Client: The target is polyketide cyclase, with this sequence: MGHIQQSIQIAAPVDRVTEIATDPHHWSSWWVNLSEAKNVEGDGGAGTVVKHSYLMAGVPFPVTTKVVESTQTGSGGKHVRIEFDGPLKGWQTWDYEPENNGTKVSVEIEYNVPGAAIGKFADRVLVERLQERAREQTLDNLKLMAESGTV

The starting minibinder is: MTEKERSFAFLRQLTDEELDEFEKMANDFLENYSEEDFSDDEVREVYRRFKATFELRLKYLPEYRANQ

Structure prediction before any mutation:
Amino acid sequence: MGHIQQSIQIAAPVDRVTEIATDPHHWSSWWVNLSEAKNVEGDGGAGTVVKHSYLMAGVPFPVTTKVVESTQTGSGGKHVRIEFDGPLKGWQTWDYEPENNGTKVSVEIEYNVPGAAIGKFADRVLVERLQERAREQTLDNLKLMAESGTV
Amino acid sequence: MTEKERSFAFLRQLTDEELDEFEKMANDFLENYSEEDFSDDEVREVYRRFKATFELRLKYLPEYRANQ
Repeated sequence: MGHIQQSIQIAAPVDRVTEIATDPHHWSSWWVNLSEAKNVEGDGGAGTVVKHSYLMAGVPFPVTTKVVESTQTGSGGKHVRIEFDGPLKGWQTWDYEPENNGTKVSVEIEYNVPGAAIGKFADRVLVERLQERAREQTLDNLKLMAESGTV
Repeated sequence: MTEKERSFAFLRQLTDEELDEFEKMANDFLENYSEEDFSDDEVREVYRRFKATFELRLKYLPEYRANQ
């Protein structure tokens, strides 16, 4: 259970970054430890529901992800809130804002896990190190895709 | 992808020190817990997932190390 904040600067326009980042069919190509979707209902906007799995320290967990907000900001950016449910529960917000002739991507994550189950069965220091590495690689992957012109 | 390939893909992400840390963690989990220790169904499901995965990773760890 934790609260995470990360950001990255991407040298690509907001529309390019969000085209990649908000299409659930592309999530598994850049989002480390996230499986290809088993089911997608919606187009990536609010109300979209995706069933997939996530690897936590190499252990697969089923996850249902719902996009609960996907709105354009006043500065021409985008705000996306997702909630995920299953043995791992929580939320993330993804904010995309024009900055420095590109896009600043800011991510906030909170896990709401009953009974600290992960802490019971795993070394929390090792798991957190692996998860932090995965999160950094995820943002780096998105950056590389957006900057290369590849989807 | 086979379970061996999945295990190698995971183990490859670890440094040598992290391989030792993982081995200790997985063995400690298997030695110290059983499903009967938990009454909450959600916790039992998490336990089963950890158990199944850790058994596979430990099964392939010696071969992974021998190939390094």

Consultant: Every structure and binding outcome discussed here is a computed prediction, not a measurement.

Client: Give me a call on the first step, the binder swap L14Y: keep, cut, or indifferent?

Consultant: Cut; predicted binding worsens sharply. L14 sits in a binder loop and rests against the target's L130. With tyrosine there, the binder has no reliable placement on the target. The larger, polar-tipped ring may not fit where leucine does.

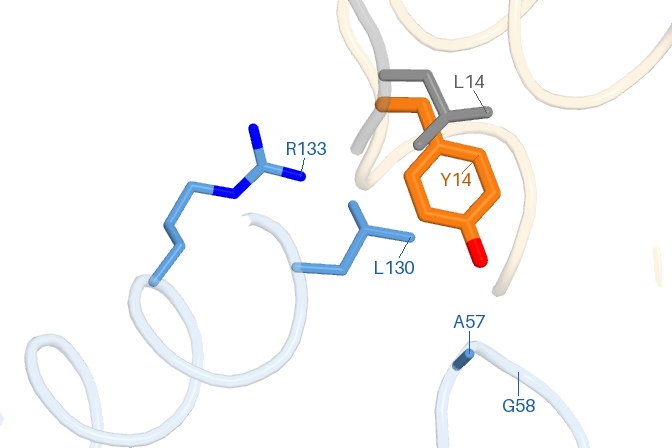
Binder swap L14Y near target A57, G58, L130 and R133, with the old side chain gray, the new one orange and target residues blue. Here and below, any dashes link polar atoms that lie close in one sampled model; some don't hold up in repeat predictions, and the text doesn't count them.

Client: Does the variant with V46I and R49L hold on to the target more tightly?

Consultant: Seemingly yes, by the prediction, and it becomes the best design so far. Both swaps are in the binder's third helix. I46 keeps the target's F61 and F121 and trades A117 for P114. L49 stays on target F61 but gives up arginine's contact with P62 and its hydrogen bond to the P60 backbone. Leucine may suit this greasy patch better, though this step cannot separate the swaps.

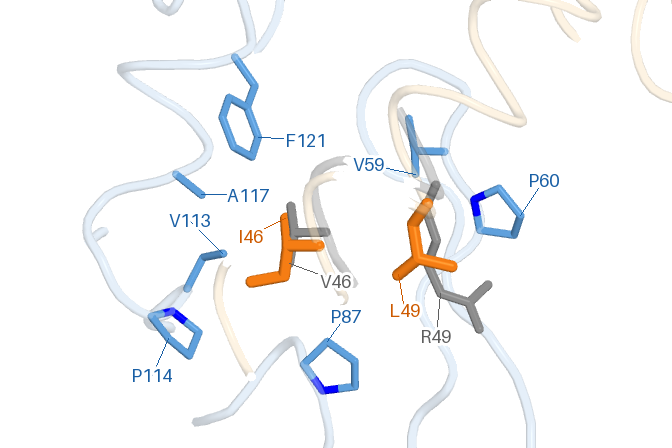
Binder swaps V46I and R49L near target P60, P114, A117 and F121.

Client: True or false: adding F10I and I46V makes it bind less tightly than the best design so far.

Consultant: True, it is predicted to bind less tightly, so the pair is dropped. In the first helix, F10 lies against the target's A57 and G58, whereas I10 only grazes L55 and G58. Binder position 46 shifts from target F61, P114 and F121 to P87, V113 and I118. Losing the ring's flat contact could be the cost, but neither swap is isolated here.

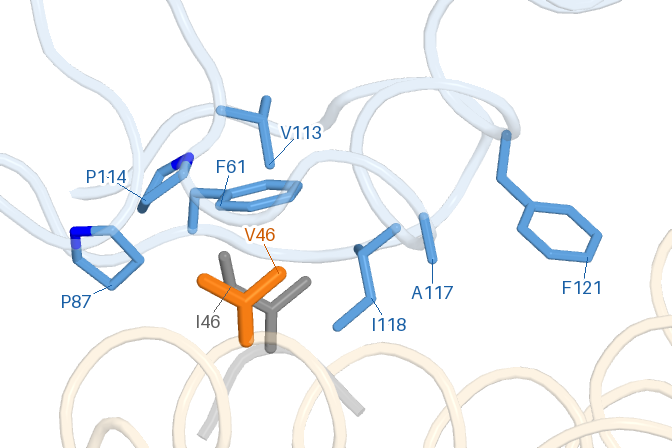
Binder swap I46V among target F61, P87, V113, P114, I118 and F121.

Client: Do F29I and F50R together make binding tighter or looser?

Consultant: Far looser in the prediction, and neither stays. F29, in the second helix, touches the target's F121, while F50, in the third, nestles among target V59, F61, I118 and F121. The variant has no dependable bound arrangement. Putting a charge into that hydrophobic cluster is a plausible cause, although F29I may contribute.

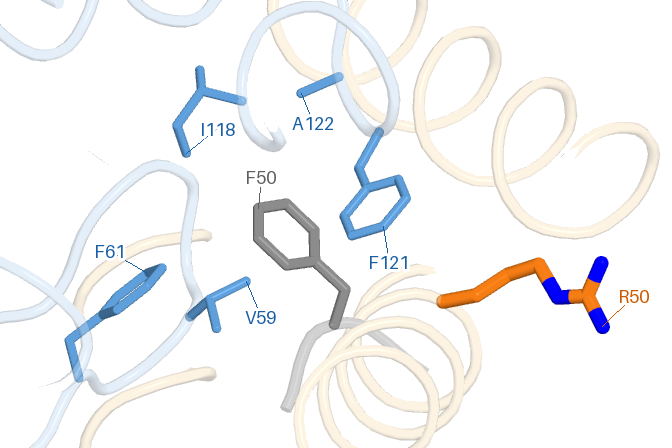
Binder swap F50R, laid onto the earlier design's pose, near target V59, F61, I118 and F121.

Client: What is your call on F22Y: keep, cut, or indifferent?

Consultant: Keep; predicted binding improves, making this the best design so far. F22, in the second helix, only brushes the target's A57 and L126. Tyrosine settles against both and forms a hydrogen bond to the A57 backbone. Its hydroxyl probably anchors a ring that is otherwise loosely held, outweighing the lost contact between binder F54 and target V59.

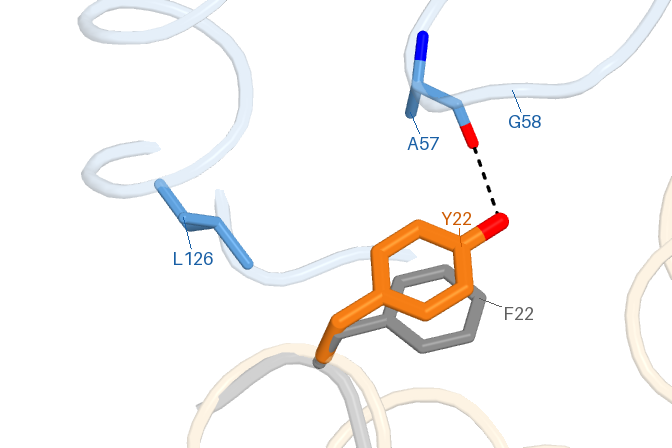
Binder swap F22Y beside target A57, G58 and L126.

Client: Does a variant carrying E18D and L49Q grip more tightly?

Consultant: Seemingly not; its modelled grip loosens greatly, so both are discarded. In the second helix, D18 retains glutamate's contact with target L126 and its salt bridges to R129 and R133. Q49 merely skims target V59, P60 and F61, where leucine sits against F61 and P62. Binder Q13 also loses its backbone hydrogen bond to target R133. Weaker hydrophobic packing at 49 may be responsible, or the shorter acid may pull its surroundings out of position.

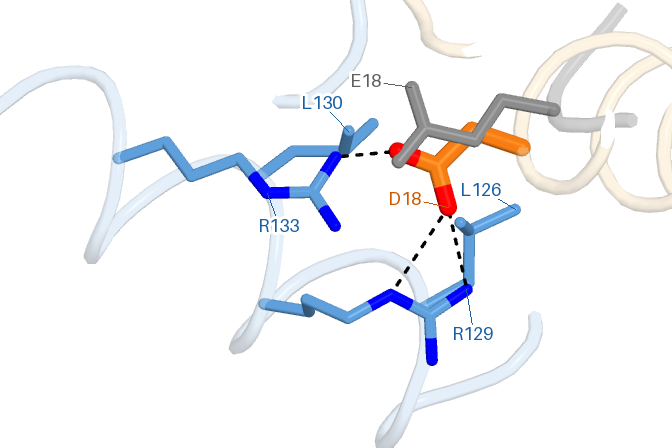
Binder swap E18D near target L126, R129, L130 and R133.

Client: True or false: T53V binds less tightly than the best design so far.

Consultant: True, computed binding weakens, and threonine stays. T53, in the third helix, touches the target's V59 and P60; valine reaches only V59. Binder Y22 also loses its packing and hydrogen bond with target A57. The side chains are similar in size, so threonine's hydroxyl may help set the local geometry.

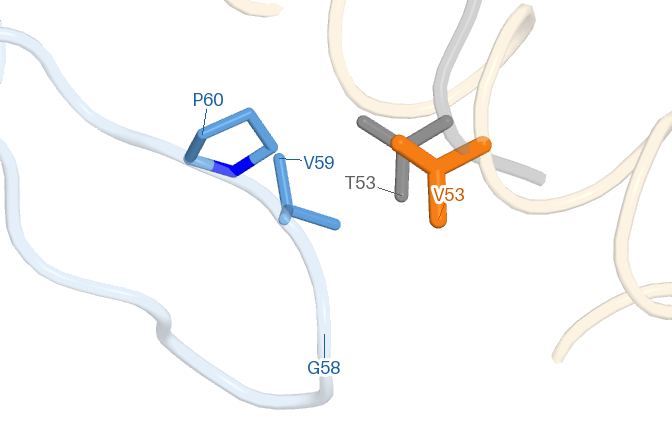
Binder swap T53V beside target G58, V59 and P60.

Client: Tell me whether Q13Y binds more tightly or more loosely.

Consultant: Neither; it is expected to bind about as well, and is not carried forward. Q13, in the first helix, hydrogen bonds to the target's N33 and, through its own backbone, to R133. Tyrosine keeps the latter bond, leans on target L130 and R133, and bonds to the A134 backbone instead of N33. The gains and losses appear to cancel.

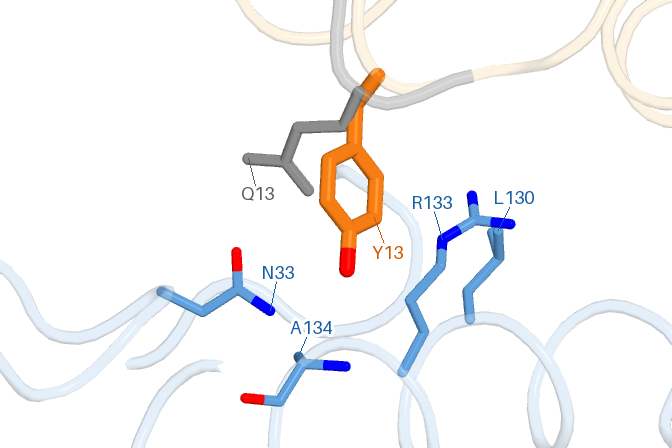
Binder swap Q13Y near target N33, L130, R133 and A134.

Client: Keep, cut, or indifferent on E18Q with M25K?

Consultant: Cut; predicted binding is far worse. Neutral Q18 still touches the target's L126 but forfeits the salt bridges to R129 and R133. Further along the second helix, M25 covers target A122, D123 and L126, while lysine meets F121 and A122. Binder E21 loses its bridge to target R129 too. Both swaps make this helix more positive, which probably suits the facing arginines poorly.

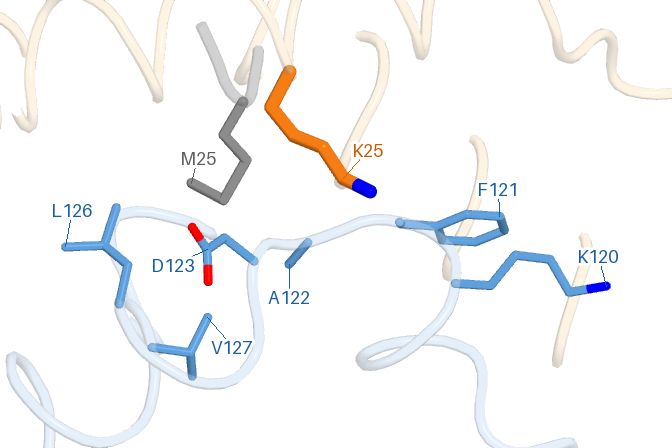
Binder swap M25K near target F121, A122, D123 and L126.

Client: Does M1Q hold the target more tightly?

Consultant: Seemingly not; its predicted grip stays similar, and M1 remains. Neither residue makes a lasting target contact from the binder's N-terminal loop. Some packing shifts elsewhere, with no evident net effect.

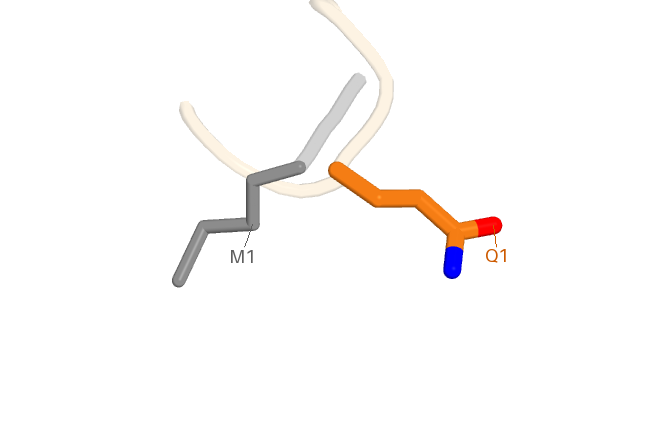
Binder swap M1Q, with no target residue close enough to be drawn.

Client: True or false: L49K with F50W weakens binding relative to the best design so far.

Consultant: True, and by a large predicted margin, so neither is kept. K49 holds the target's F61 but loses P62. W50 keeps target V59 and F61 and reaches A57, but leaves I118 and F121. Meanwhile, binder Y22 comes away from target A57. The bulkier tryptophan may crowd that tyrosine, and lysine brings charge to a greasy patch; either could matter.

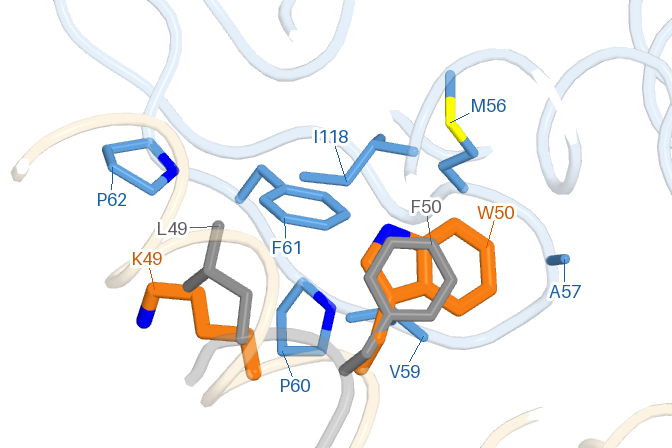
Binder swaps L49K and F50W near target A57, V59, F61, P62 and I118.

Client: Is binding tighter or looser with E21I and Y22Q?

Consultant: Much looser, as modelled, and both are dropped. In the second helix, I21 touches the target's D123 and L126. It removes glutamate's likely repulsion with D123, but also its salt bridge to target R129. Q22 keeps target L126 while losing the packing and hydrogen bond at A57. Together, those losses seem to outweigh any relief from the repulsion.

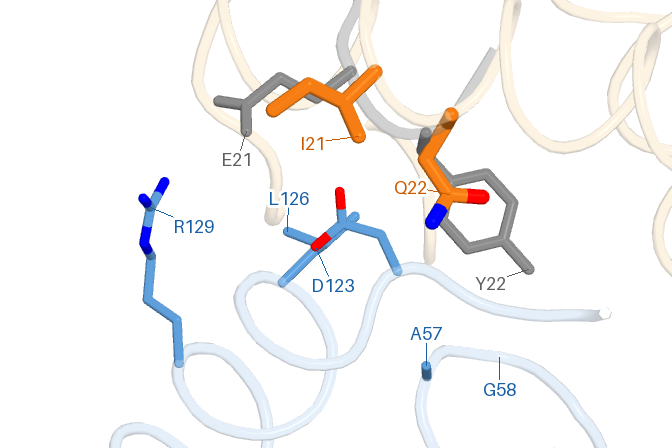
Binder swaps E21I and Y22Q near target A57, D123, L126 and R129.

Client: Give me a call on the step combining F8L and Y22F.

Consultant: Cut; computed binding worsens. Position 8, in the first helix, has no persistent target contact with either residue. F22 lacks the hydrogen bond to the target's A57 and again only skims A57 and L126. This mirrors the earlier gain from F22Y and supports a role for the hydroxyl, though an indirect effect of F8L remains possible.

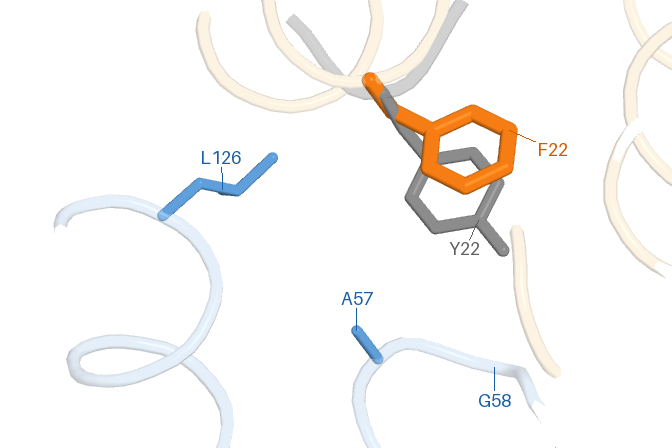
Binder swap Y22F beside target A57, G58 and L126.

Client: Does F29I on its own hold on more tightly?

Consultant: Seemingly not; its predicted grip loosens, so F29 stays. Isoleucine still touches the target's F121, but binder M25 loses target L126 and binder T53 loses target P60. A broad aromatic ring may seat the binder against F121 better than a small branched chain. The setback is milder than with F50R alongside, hinting that the arginine adds harm, although the backgrounds differ.

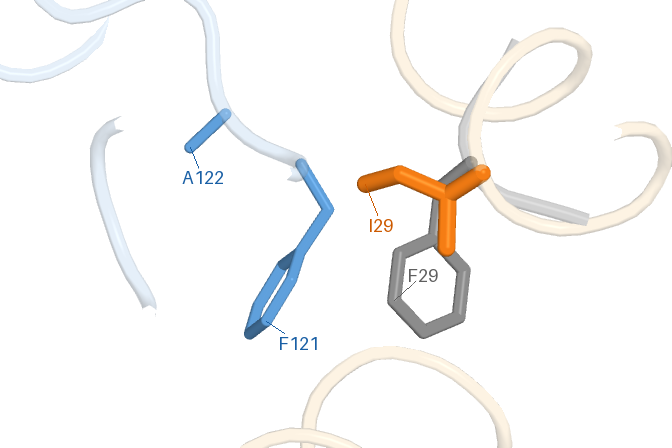
Binder swap F29I beside target F121 and A122.

Client: True or false: M25L with F29W binds less tightly than the best design so far.

Consultant: True, according to the prediction, and the pair is set aside. L25 moves from the target's A122, D123 and L126 to F121 and R124. W29 leaves target F121 and scarcely reaches A117, while binder Y22 loses its hydrogen bond. Both replacements are hydrophobic, so the trouble probably lies in shape.

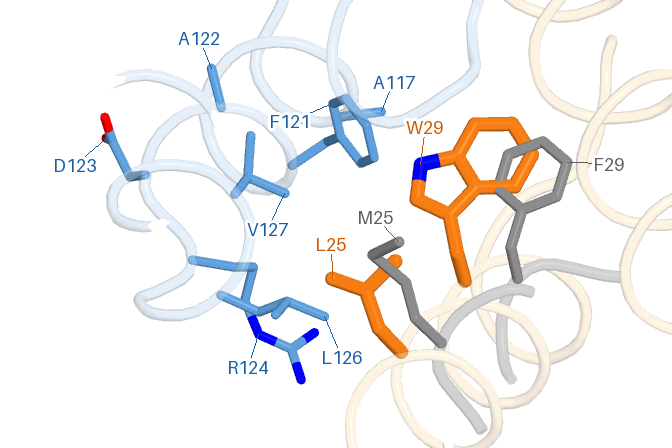
Binder swaps M25L and F29W near target A117, F121, A122, R124 and L126.

Client: Does I46V alone bind more tightly or more loosely?

Consultant: More tightly in the prediction, so it becomes the best design so far. I46 touches the target's F61, P87, P114, A117 and F121. Valine keeps P87 and F121 and picks up V113, while binder V43 now meets target P114. The smaller side chain may let the third helix settle more comfortably. In hindsight, this points to R49L for the gain alongside V46I, and to F10I for the loss alongside I46V, though those steps lack Y22.

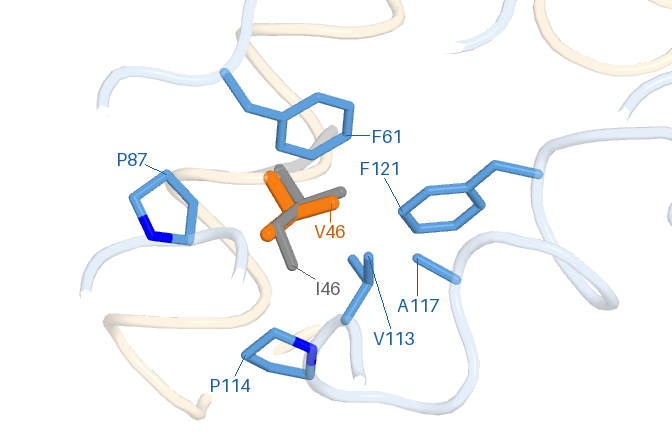
Binder swap I46V among target F61, P87, V113, P114, A117 and F121.

Client: Keep, cut, or indifferent on S34E?

Consultant: Cut; expected binding worsens. Neither side chain at this binder loop position steadily touches the target. Binder M25 slides from target A122 and D123 to F121, R124 and V127, but the contacts do not show why.

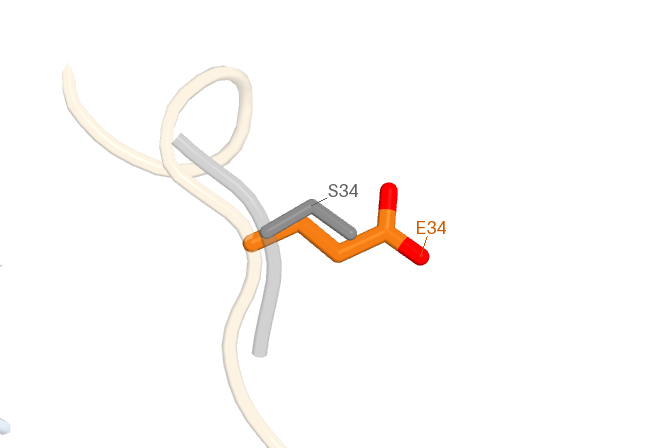
Binder swap S34E, with no target residue near enough to appear.

Client: Does the variant with R6Y and D41E hold on more tightly?

Consultant: Seemingly not; its computed grip loosens, and neither is adopted. Binder positions 6, in the first helix, and 41, in the third, have no stable target contact before or after. Binder T53 loses target P60, but that also happens in steps with flat outcomes, so the result is unexplained.

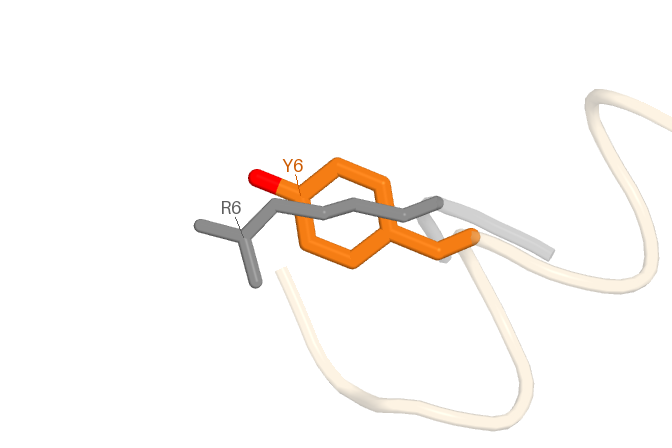
Binder swap R6Y, with no target residue within drawing range.

Client: Which design is best overall?

Consultant: The one carrying F22Y and R49L, with position 46 back at its original valine. It is predicted to bind far better than the start, and its interface is modelled with confidence.

Its sequence is: MTEKERSFAFLRQLTDEELDEYEKMANDFLENYSEEDFSDDEVREVYRLFKATFELRLKYLPEYRANQ

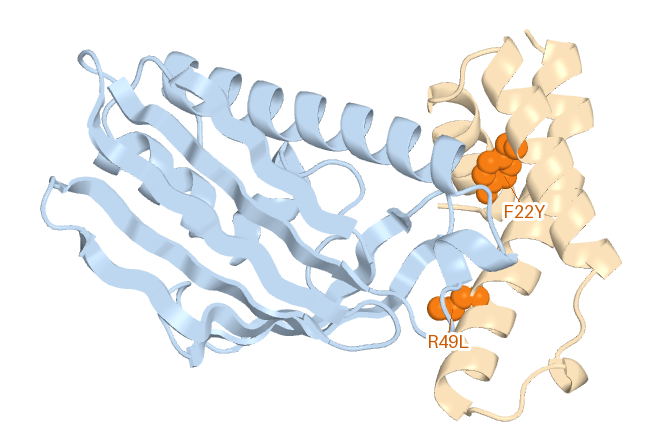
The whole final complex, with the target pale blue, the binder pale orange and the side chains changed by F22Y and R49L as orange spheres.

Client: What does this target want from a binder?

Consultant: The predictions favor well-fitted hydrophobic side chains across the target's V59, F61, P87 and F121. On the binder, that means phenylalanine at 29 and 50, leucine at 49 and compact valine at 46. Binder Y33, F38 and Y47 also surround target F121, though no swap tests them.

Along the target's A57 to P60 stretch, they favor packing combined with hydrogen bonds to the backbone. The binder supplies F10 and T53 for the packing, tyrosine at 22 to bond with target A57, and the untested R57 to bond with target G58.

Facing the target's L126, R129, L130 and R133, they favor binder L14 and M25 against the leucines and glutamates at 18 and 21 against the arginines. The preferences at binder positions 10, 18, 21, 25, 49 and 50 come from paired swaps, so they are less certain.

The predictions argue against charged or polar residues at binder positions 49 and 50, removing the acids at 18 and 21, and bulkier side chains at 14, 29 or 50. Extra greasiness alone is no guide: valine at 53 and isoleucine at 46 both give weaker predicted binding than the threonine and valine found there in the best design.